# A nanobody against a Kaiserbacteria acylphosphatase

The starting design was a 125-residue nanobody (VHH) set against two helices and an adjoining loop of an acylphosphatase from Candidatus Kaiserbacteria. All structures and binding effects described here were computed, and none was measured. Residues are numbered sequentially along each chain, not by an antibody scheme.

Target sequence, possibly one domain of the protein: MLTELHAVISGKVQGVGYRDFVRANAEELGLKGWVKNKSDDTVEILAQGYPEKLRAFSELLQEGSVLAKVSGVATEFRTPKILYDDFSVKA

Starting nanobody: EVQLVESGGGLVEAGGSLRLSCVASGLTLGSNAIAWFRQVPGQEREFVSHISGYLGITYYADSVKGRFTISRDNAKNAMYLQMNELKPDDTAVYYCAAKEVRRGPGGYYDSKVFWGQGTQVTVSS

A model of the two together, with the target as the first chain:
């Protein structure tokens, strides 16, 4: 069943290639949605796909890009209201 | 003690190829994020390529896409960068990097990045 993951990532996660890391991994897993930097220095992600792919993606979000230091990952699984057709990096 | 040792650098004519190696000790590369960076003196270190530790997903800087291929050999605990169609702009010291990710109670991570000493790549026109 198609599911939606909403995640907020804390740590040293801006300015370290984290959004590009997220997009590359989401694309490989066939996930749709977006990633963006937030003004409180966190990274916000919305990803849609099958639950097993979203669980794999959650592991990748905790790993982070090499220069990222992930200190927290807050996640929520939801039923999608709007379906995305790509995975984008938002400013 | 964790050590990353690069090798395979050298002088090559534009259009040529080189294969860089990074061999790790004290850290198993197959379960950790690994990457190549490069640096020209007087400039900031530039991202080149990445392999995720979980699932081994690769991605590349736009400047090297289609020319460079990152790979990993878990049996040898080594990472490689195959560099084809080299250009003078690829001249730099290339560093391998690995991130050891540790999971704590409640899902928090404490991570540390290890760097190699670098290997010089020089591309002549």
């Amino acid at each position: 069943m198609l599911t939606e993951l909403h995640a907020v990532i804390s740590g040293k996660v801006q300015g370290v290639g984290y959004r590009d890391f997220v997009r590359a991994n989401a694309e490989e897993l066939g996930l749709k949605g977006w990633v963006k930097n937030k003004s409180d220095d966190t990274v916000e992600i919305l990803a849609q796909g099958y639950p097993e792919k979203l669980r794999a993606f959650s592991e990748l979000l905790q790993e982070g890009s090499v220069l990222a230091k992930v200190s927290g990952v807050a996640t929520e699984f939801r039923t999608p209201k709007i379906l995305y057709d790509d995975f984008s990096v938002k400013a | 003690e964790v050590q990353l040792v690069e090798s395979g650098g050298g002088l090559v004519e534009a259009g040529g190829s080189l294969r860089l190696s990074c061999v790790a000790s004290g850290l198993t590369l197959g379960s950790n994020a690994i990457a190549w960076f490069r640096q020209v003196p007087g400039q900031e270190r530039e991202f080149v390529s990445h392999i995720s530790g979980y699932l081994g997903i690769t991605y590349y800087a736009d400047s090297v896409k289609g020319r460079f291929t990152i790979s990993r050999d878990n049996a040898k605990n080594a990472m490689y960068l195959q560099m084809n169609e080299l250009k003078p702009d690829d001249t730099a010291v290339y560093y391998c990097a690995a991130k050891e990710v540790r999971r704590g109670p409640g899902g928090y991570y404490d991570s540390k990045v290890f760097w190699g000493q670098g290997t010089q790549v020089t591309v002549s026109s």

The nanobody's CDR2 lay across the helices: Y54 rested on target A56, E59 and L60, I57 on N25 and E28, and Y59 on F21 and A24, while H50 reached both F21 and the loop residue V66. Binder A33, A35 and V113 also met target E63 or V66, and the framework residues F37 and W115 covered target L67. From CDR3, K99 hydrogen-bonded to the target backbone at E63, G64, S65 and A68, and R103 paired with target E59.

Each mutant was built on the current lead, the best design up to that point, and compared with it. All swaps were in the nanobody.

1. The first mutant was S52→P/Y54→R/Y108→W. In CDR2, S52 had grazed target F21, N25, L60 and E63, and Y54 had lain along A56, E59 and L60; Y108 in CDR3 had brushed target S71. The modelled interaction got much weaker, and the starting design stayed. R54 formed a salt bridge with target E59 and W108 settled on S71, but the backbone hydrogen bonds from binder residues 53 and 54 to target E63 disappeared. A charge pair may have been poor payment for the ring's packing, or proline may have distorted CDR2.

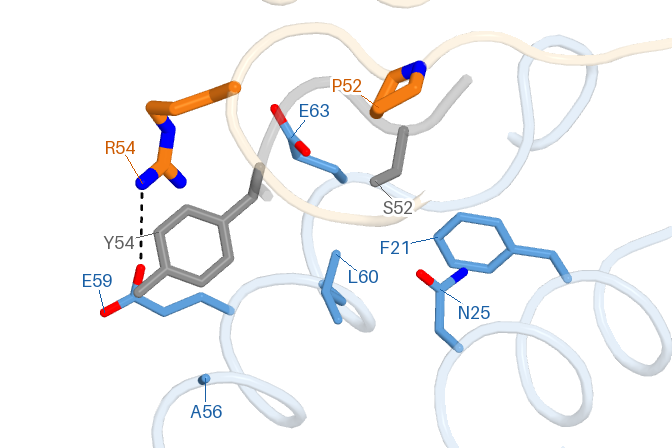
Y54→R and S52→P near target F21, N25, E59, L60 and E63, with old side chains gray, new ones orange and target residues blue. The close-ups each come from a single predicted structure, whose polar contacts are dashed; some don't hold up in repeat predictions, and the text doesn't count them.

2. I34→M/Y109→Q/D110→S changed a CDR1 residue that just reached target V66 and two CDR3 residues with no lasting contact. This was a better predicted binder and became the current lead. Q109 lightly touched target Q62 and V70, while binder H50 gained contact with target S65, and V113 with L67; the R103 salt bridge lapsed. Since the new side chains touched so little, the benefit was probably indirect, perhaps through loop shape or the removal of a negative charge near an acidic site.

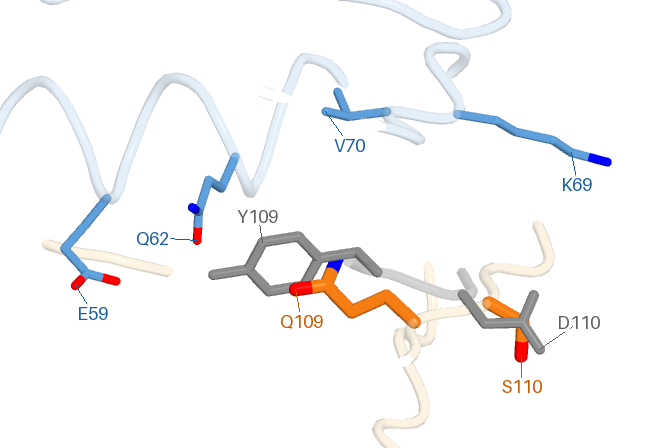
Y109→Q and D110→S with target E59, Q62, K69 and V70.

3. Next came H50→L/Y59→F/K99→Y. H50 had contacted target F21, S65 and V66 and hydrogen-bonded to the V66 backbone, Y59 had covered D20, F21 and A24, and K99 had bonded to the backbone of the target loop. By the model, the mutant was far less likely to bind, and it was dropped. No reliable pose emerged. Removing two side chains that bonded to the target backbone was a plausible cause, although the three swaps could not be separated.

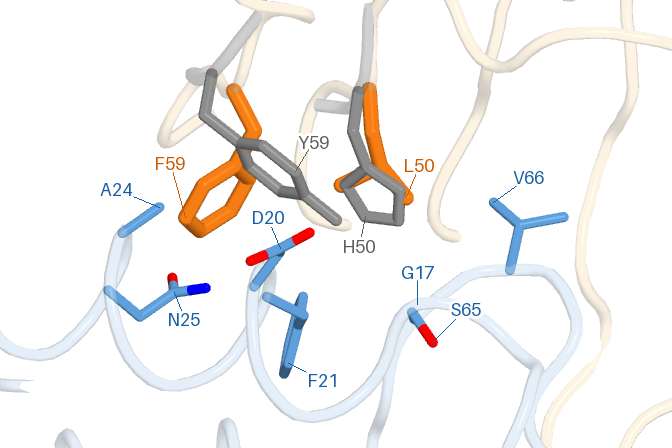
Y59→F and H50→L, overlaid on the lead's pose, with target D20, F21, A24, S65 and V66.

4. The single swap A33→P altered a CDR1 residue lying against target E63 and V66. It was predicted to be beneficial and was carried forward. Proline kept both contacts; elsewhere, binder R103 regained target E59 and the G107 backbone bonded to target Q62, though V113 left L67. Proline restricts the backbone and offers a compact nonpolar ring, so it may have steadied CDR1 in a shape that already fitted.

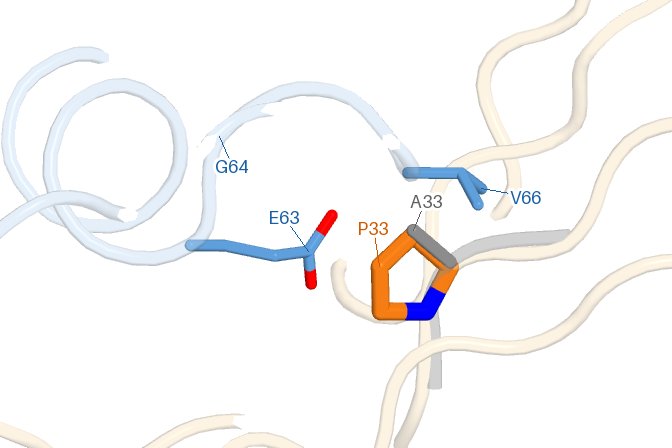
A33→P beside target E63, G64 and V66.

5. R103→G/S111→Q changed two CDR3 residues. R103 had paired with target E59 and leaned on Q62, whereas S111 had only skimmed A68 and K69. The modelled interaction got stronger, making this mutant the current lead. Q111 lay against target K69 and V70 and hydrogen-bonded to the V70 backbone. G103 made no regular contact and binder G107 and Q109 let go of target Q62, but binder R102 picked up a salt bridge to E63. Glutamine's longer reach probably helped, though glycine may also have let the loop rearrange.

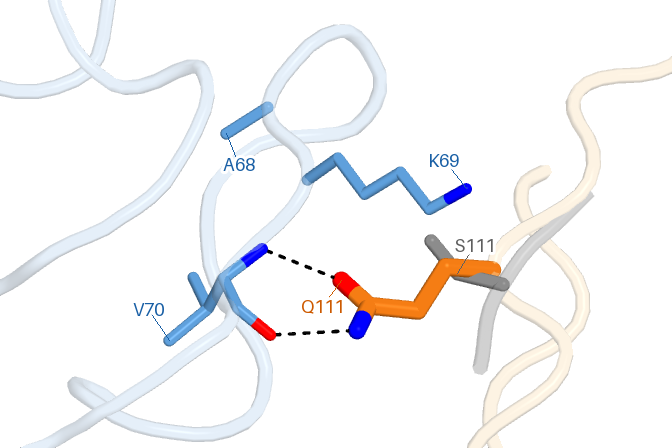
S111→Q with target A68, K69 and V70.

6. In S31→T/P33→Q/R102→T, the outgoing serine had grazed target E63, the proline had sat on E63 and V66, and the arginine had paired with E59 and E63. The combination was predicted to be strongly deleterious and was discarded. Q33 did make new hydrogen bonds, to the target backbone at G64 and V66, but binder H50 lost its own bond to V66, and neither threonine held a contact. Glutamine may have competed with H50 while giving up proline's rigidity.

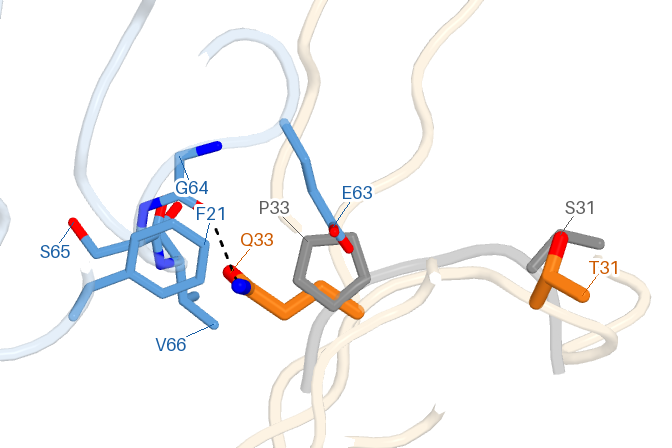
P33→Q and S31→T with target F21, E63, G64, S65 and V66.

7. P105→S/Q111→S replaced a CDR3 proline that stood clear of the target and the glutamine holding target K69 and V70. The result was a poorer predicted binder, so the lead was unchanged. S111 only just reached K69, and binder R102 lost its bridge to target E63. Serine was apparently too short to bond to V70, although a looser loop without P105 could also have contributed.

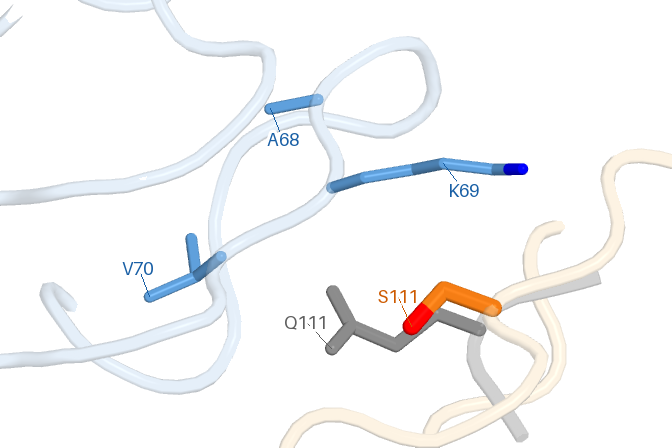
Q111→S with target A68, K69 and V70.

8. The swaps S52→N/Y54→R/V113→M involved the lightly engaged S52, the tyrosine on target A56, E59 and L60, and a CDR3 valine on target V66. Predicted binding weakened sharply, and the mutant was set aside. Several contacts were nevertheless new: N52 bonded to target N25, R54 paired with E59, and M113 extended to L67, while R102 lost E63. As in mutant 1, arginine did not reproduce the tyrosine's packing, which pointed to a need for the ring without proving it.

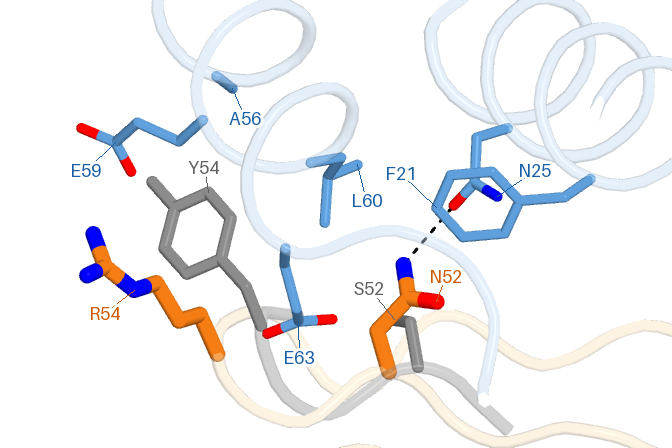
Y54→R and S52→N with target F21, N25, A56, E59, L60 and E63.

9. S31→I/L55→N/Y59→S combined two marginal positions, S31 near target E63 and L55 near L29, A56 and L60, with the tyrosine covering D20, F21 and A24. This was a much poorer predicted binder and was not kept. S59 merely brushed target A24 and N25, binder H50 lost its bond to target V66, and R102 lost E63. The likeliest explanation was that serine could not replace the broad aromatic cover on that helix.

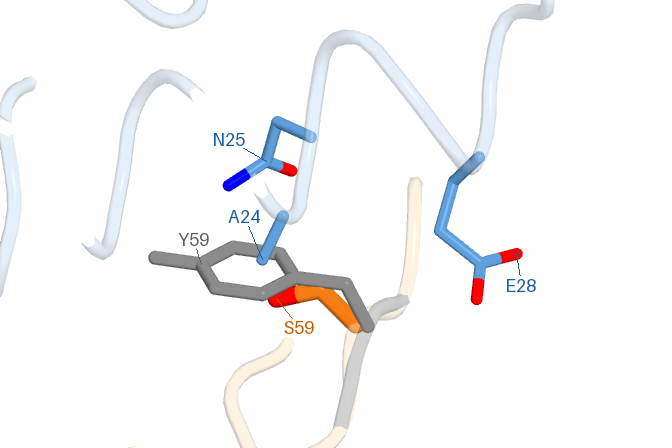
Y59→S, with the earlier binder overlaid on the mutant's pose, near target A24, N25 and E28.

10. Y108→H exchanged a CDR3 ring that had no persistent contact in the current lead. The swap was predicted to be neutral, and tyrosine was retained. Histidine also stayed off the target, so the position seemed to contribute little.

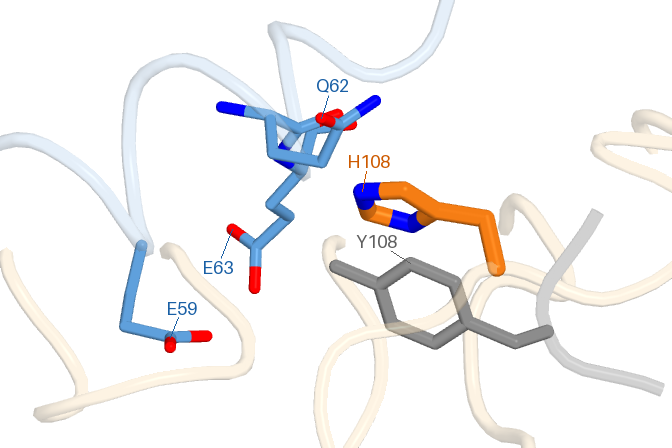
Y108→H with target E59, Q62 and E63.

11. Y59→K/S110→R put positive charges in place of the tyrosine on target D20, F21 and A24 and a serine that grazed K69. The model made binding far less likely, and the lead stood. K59 still touched target D20 and A24 but not F21, R110 found no partner, and binder H50 lost both its packing and its bond to target V66. As with serine at position 59, losing the ring coincided with a disturbed H50, suggesting that the two residues supported each other around F21.

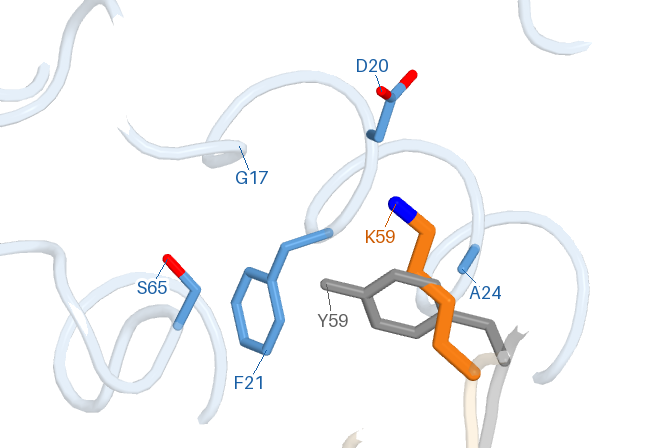
Y59→K with target G17, D20, F21, A24 and S65.

12. S31→D introduced an acid in CDR1 where serine had faintly touched target E63. The modelled interaction was essentially unchanged, and the swap was not adopted. Aspartate made the same slight contact, presumably too peripheral for charge repulsion to matter.

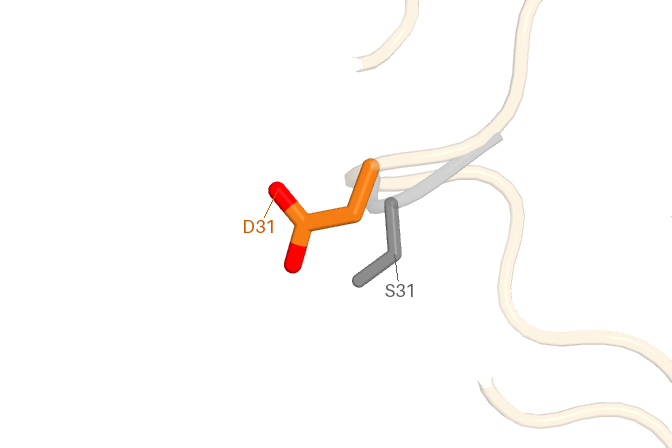
S31→D, with no target residue near enough to be drawn.

13. P33→Y/A35→F/R102→W placed aromatics at two small residues against target V66 and at the arginine pairing with E59 and E63. The mutant was predicted to be highly deleterious and was rejected. It could not be placed on the target with confidence. Positions 33 and 35 lined the space occupied by V66, and large rings there probably left the target loop no room.

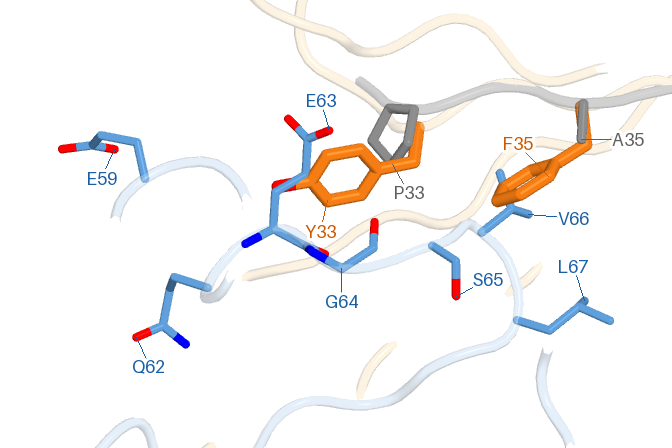
P33→Y and A35→F, overlaid on the lead's pose, with target E63, G64, S65, V66 and L67.

14. R102→L tested the arginine alone, with its salt bridges to target E59 and E63. The mutant was about as likely to bind, by the model, and the lead kept arginine. Leucine made no lasting contact, so the bridges appeared dispensable, perhaps because water competes well for exposed charges. Their loss was therefore an unlikely explanation for the setbacks in earlier mutants.

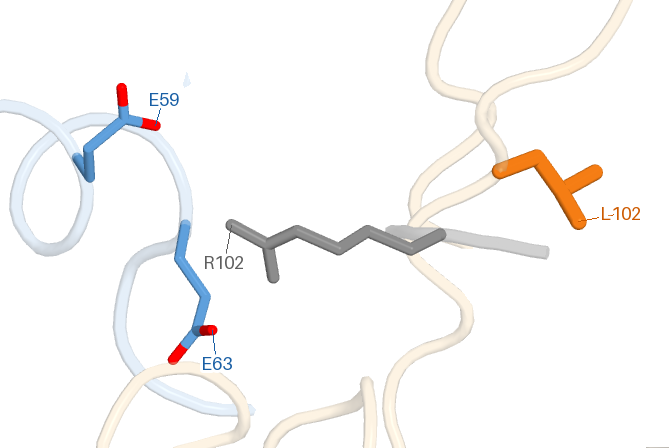
R102→L with target E59 and E63.

15. P33→K/H50→V/I57→Y replaced two neighbours of target V66 and the CDR2 isoleucine resting on N25 and E28. It gave a far poorer predicted binder, which was not carried forward. With no dependable pose, the cause remained uncertain. Lysine may have crowded the target loop, and valine could not supply the side-chain hydrogen bond of H50.

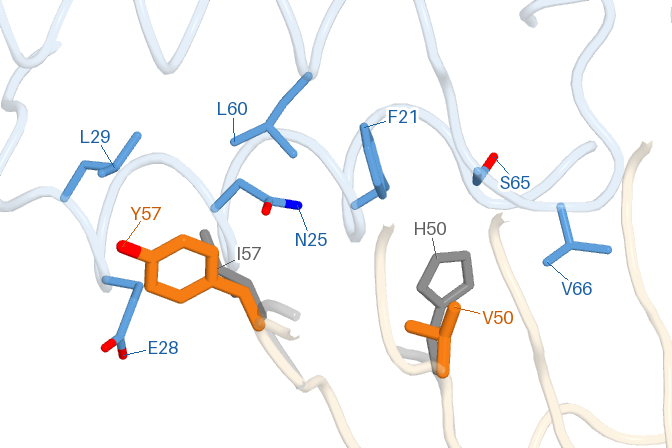
I57→Y and H50→V, overlaid on the lead's pose, with target F21, N25, E28, S65 and V66.

16. In H50→T/I57→K/K99→D, the old residues had respectively spanned target F21 and V66, contacted N25 and E28, and bonded to the backbone of E63, S65 and A68. The modelled interaction became much weaker, leaving the lead in place. The model found no convincing arrangement. Lysine donates hydrogen bonds to backbone carbonyl oxygens, which aspartate would be expected to repel, though the other swaps may have shared the blame.

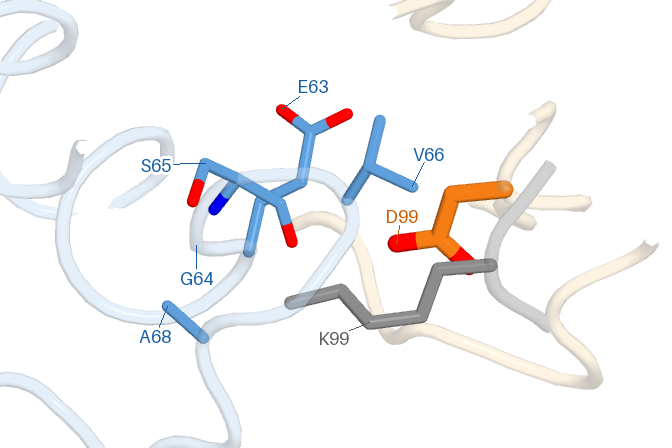
K99→D with target E63, G64, S65, V66 and A68.

17. H50→M/Q111→D changed two residues that bonded to the target backbone, at V66 and V70 respectively. The pair was predicted to be markedly deleterious and was not taken up. M50 still lay against target F21 and S65, and D111 against K69, but both backbone bonds were gone, as was the R102 bridge to E63. Filling the space was apparently insufficient without suitable hydrogen-bond donors.

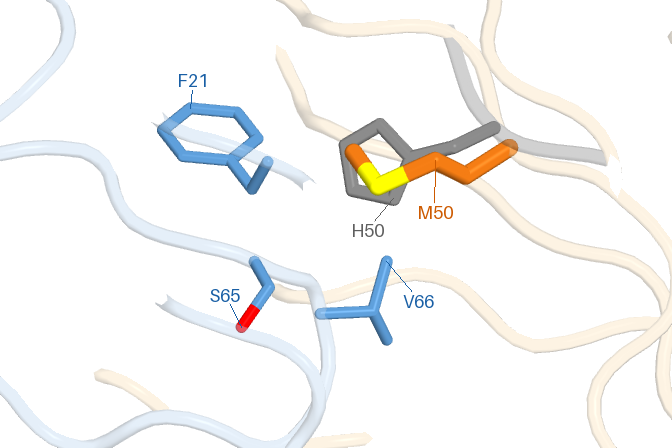
H50→M with target F21, S65 and V66.

18. K99→I changed only the lysine that flanked target V66 and bonded to the backbone of E63, S65 and A68. Binding became far less likely in the model, and lysine stayed. No trustworthy pose was obtained. This swap isolated the importance of K99: isoleucine kept a nonpolar surface but lacked the reach and the amino group, which probably anchored the target loop.

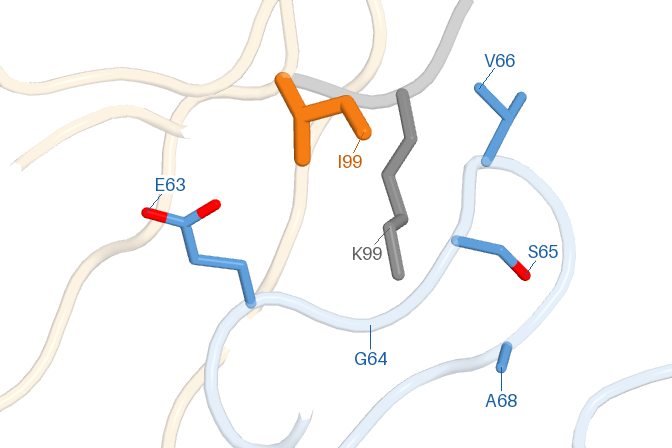
K99→I with target E63, G64, S65, V66 and A68.

19. A97→I enlarged a residue at the base of CDR3 that had scarcely reached target V66. Its predicted effect was neutral, and the lead was retained. I97 packed against V66, but binder V113 lost that residue and W115 lost target L67. One nonpolar contact seemed to have been traded for others.

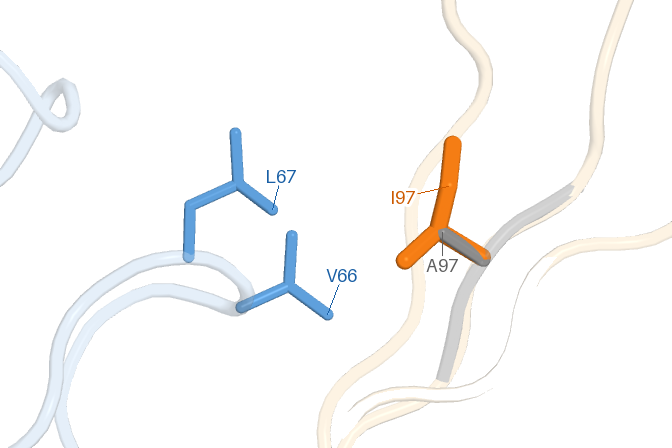
A97→I with target V66 and L67.

The best design overall was mutant 5, carrying A33→P/I34→M/R103→G/Y109→Q/D110→S/S111→Q. It was a far better predicted binder than the start, with a confidently modelled interface.

Final nanobody: EVQLVESGGGLVEAGGSLRLSCVASGLTLGSNPMAWFRQVPGQEREFVSHISGYLGITYYADSVKGRFTISRDNAKNAMYLQMNELKPDDTAVYYCAAKEVRGGPGGYQSQKVFWGQGTQVTVSS

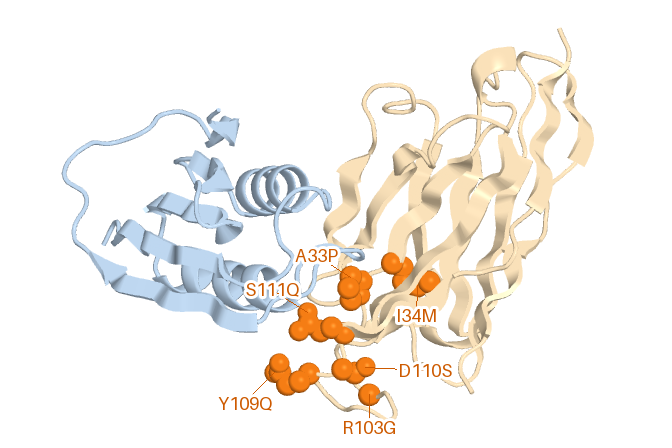
The final complex, with the target pale blue, the nanobody pale orange and the side chains that differ from the start shown as orange spheres.

The predictions favored a binder that held the target's loop from E63 to V70 by its backbone and enclosed V66 and L67. The firmest evidence, from single swaps, was for lysine at binder position 99 and proline at 33. Combined swaps also supported histidine at 50 and glutamine at 111 as hydrogen-bonding partners for the backbone, and tyrosines at 54 and 59 to cover the helices around target L60 and F21. Binder A35, V113, F37 and W115 completed the nonpolar surroundings of V66 and L67, and I57 rested on target N25 and E28.

The predictions disfavored mutants that put bulk at 33 and 35, removed the polar groups at 50 and 99, or exchanged either tyrosine for a charged or small residue. Positions 31, 97, 102 and 108 each tolerated the single swap tried. Salt bridges to target E59 and E63 appeared to count for much less than close fit and hydrogen bonds to the loop's backbone.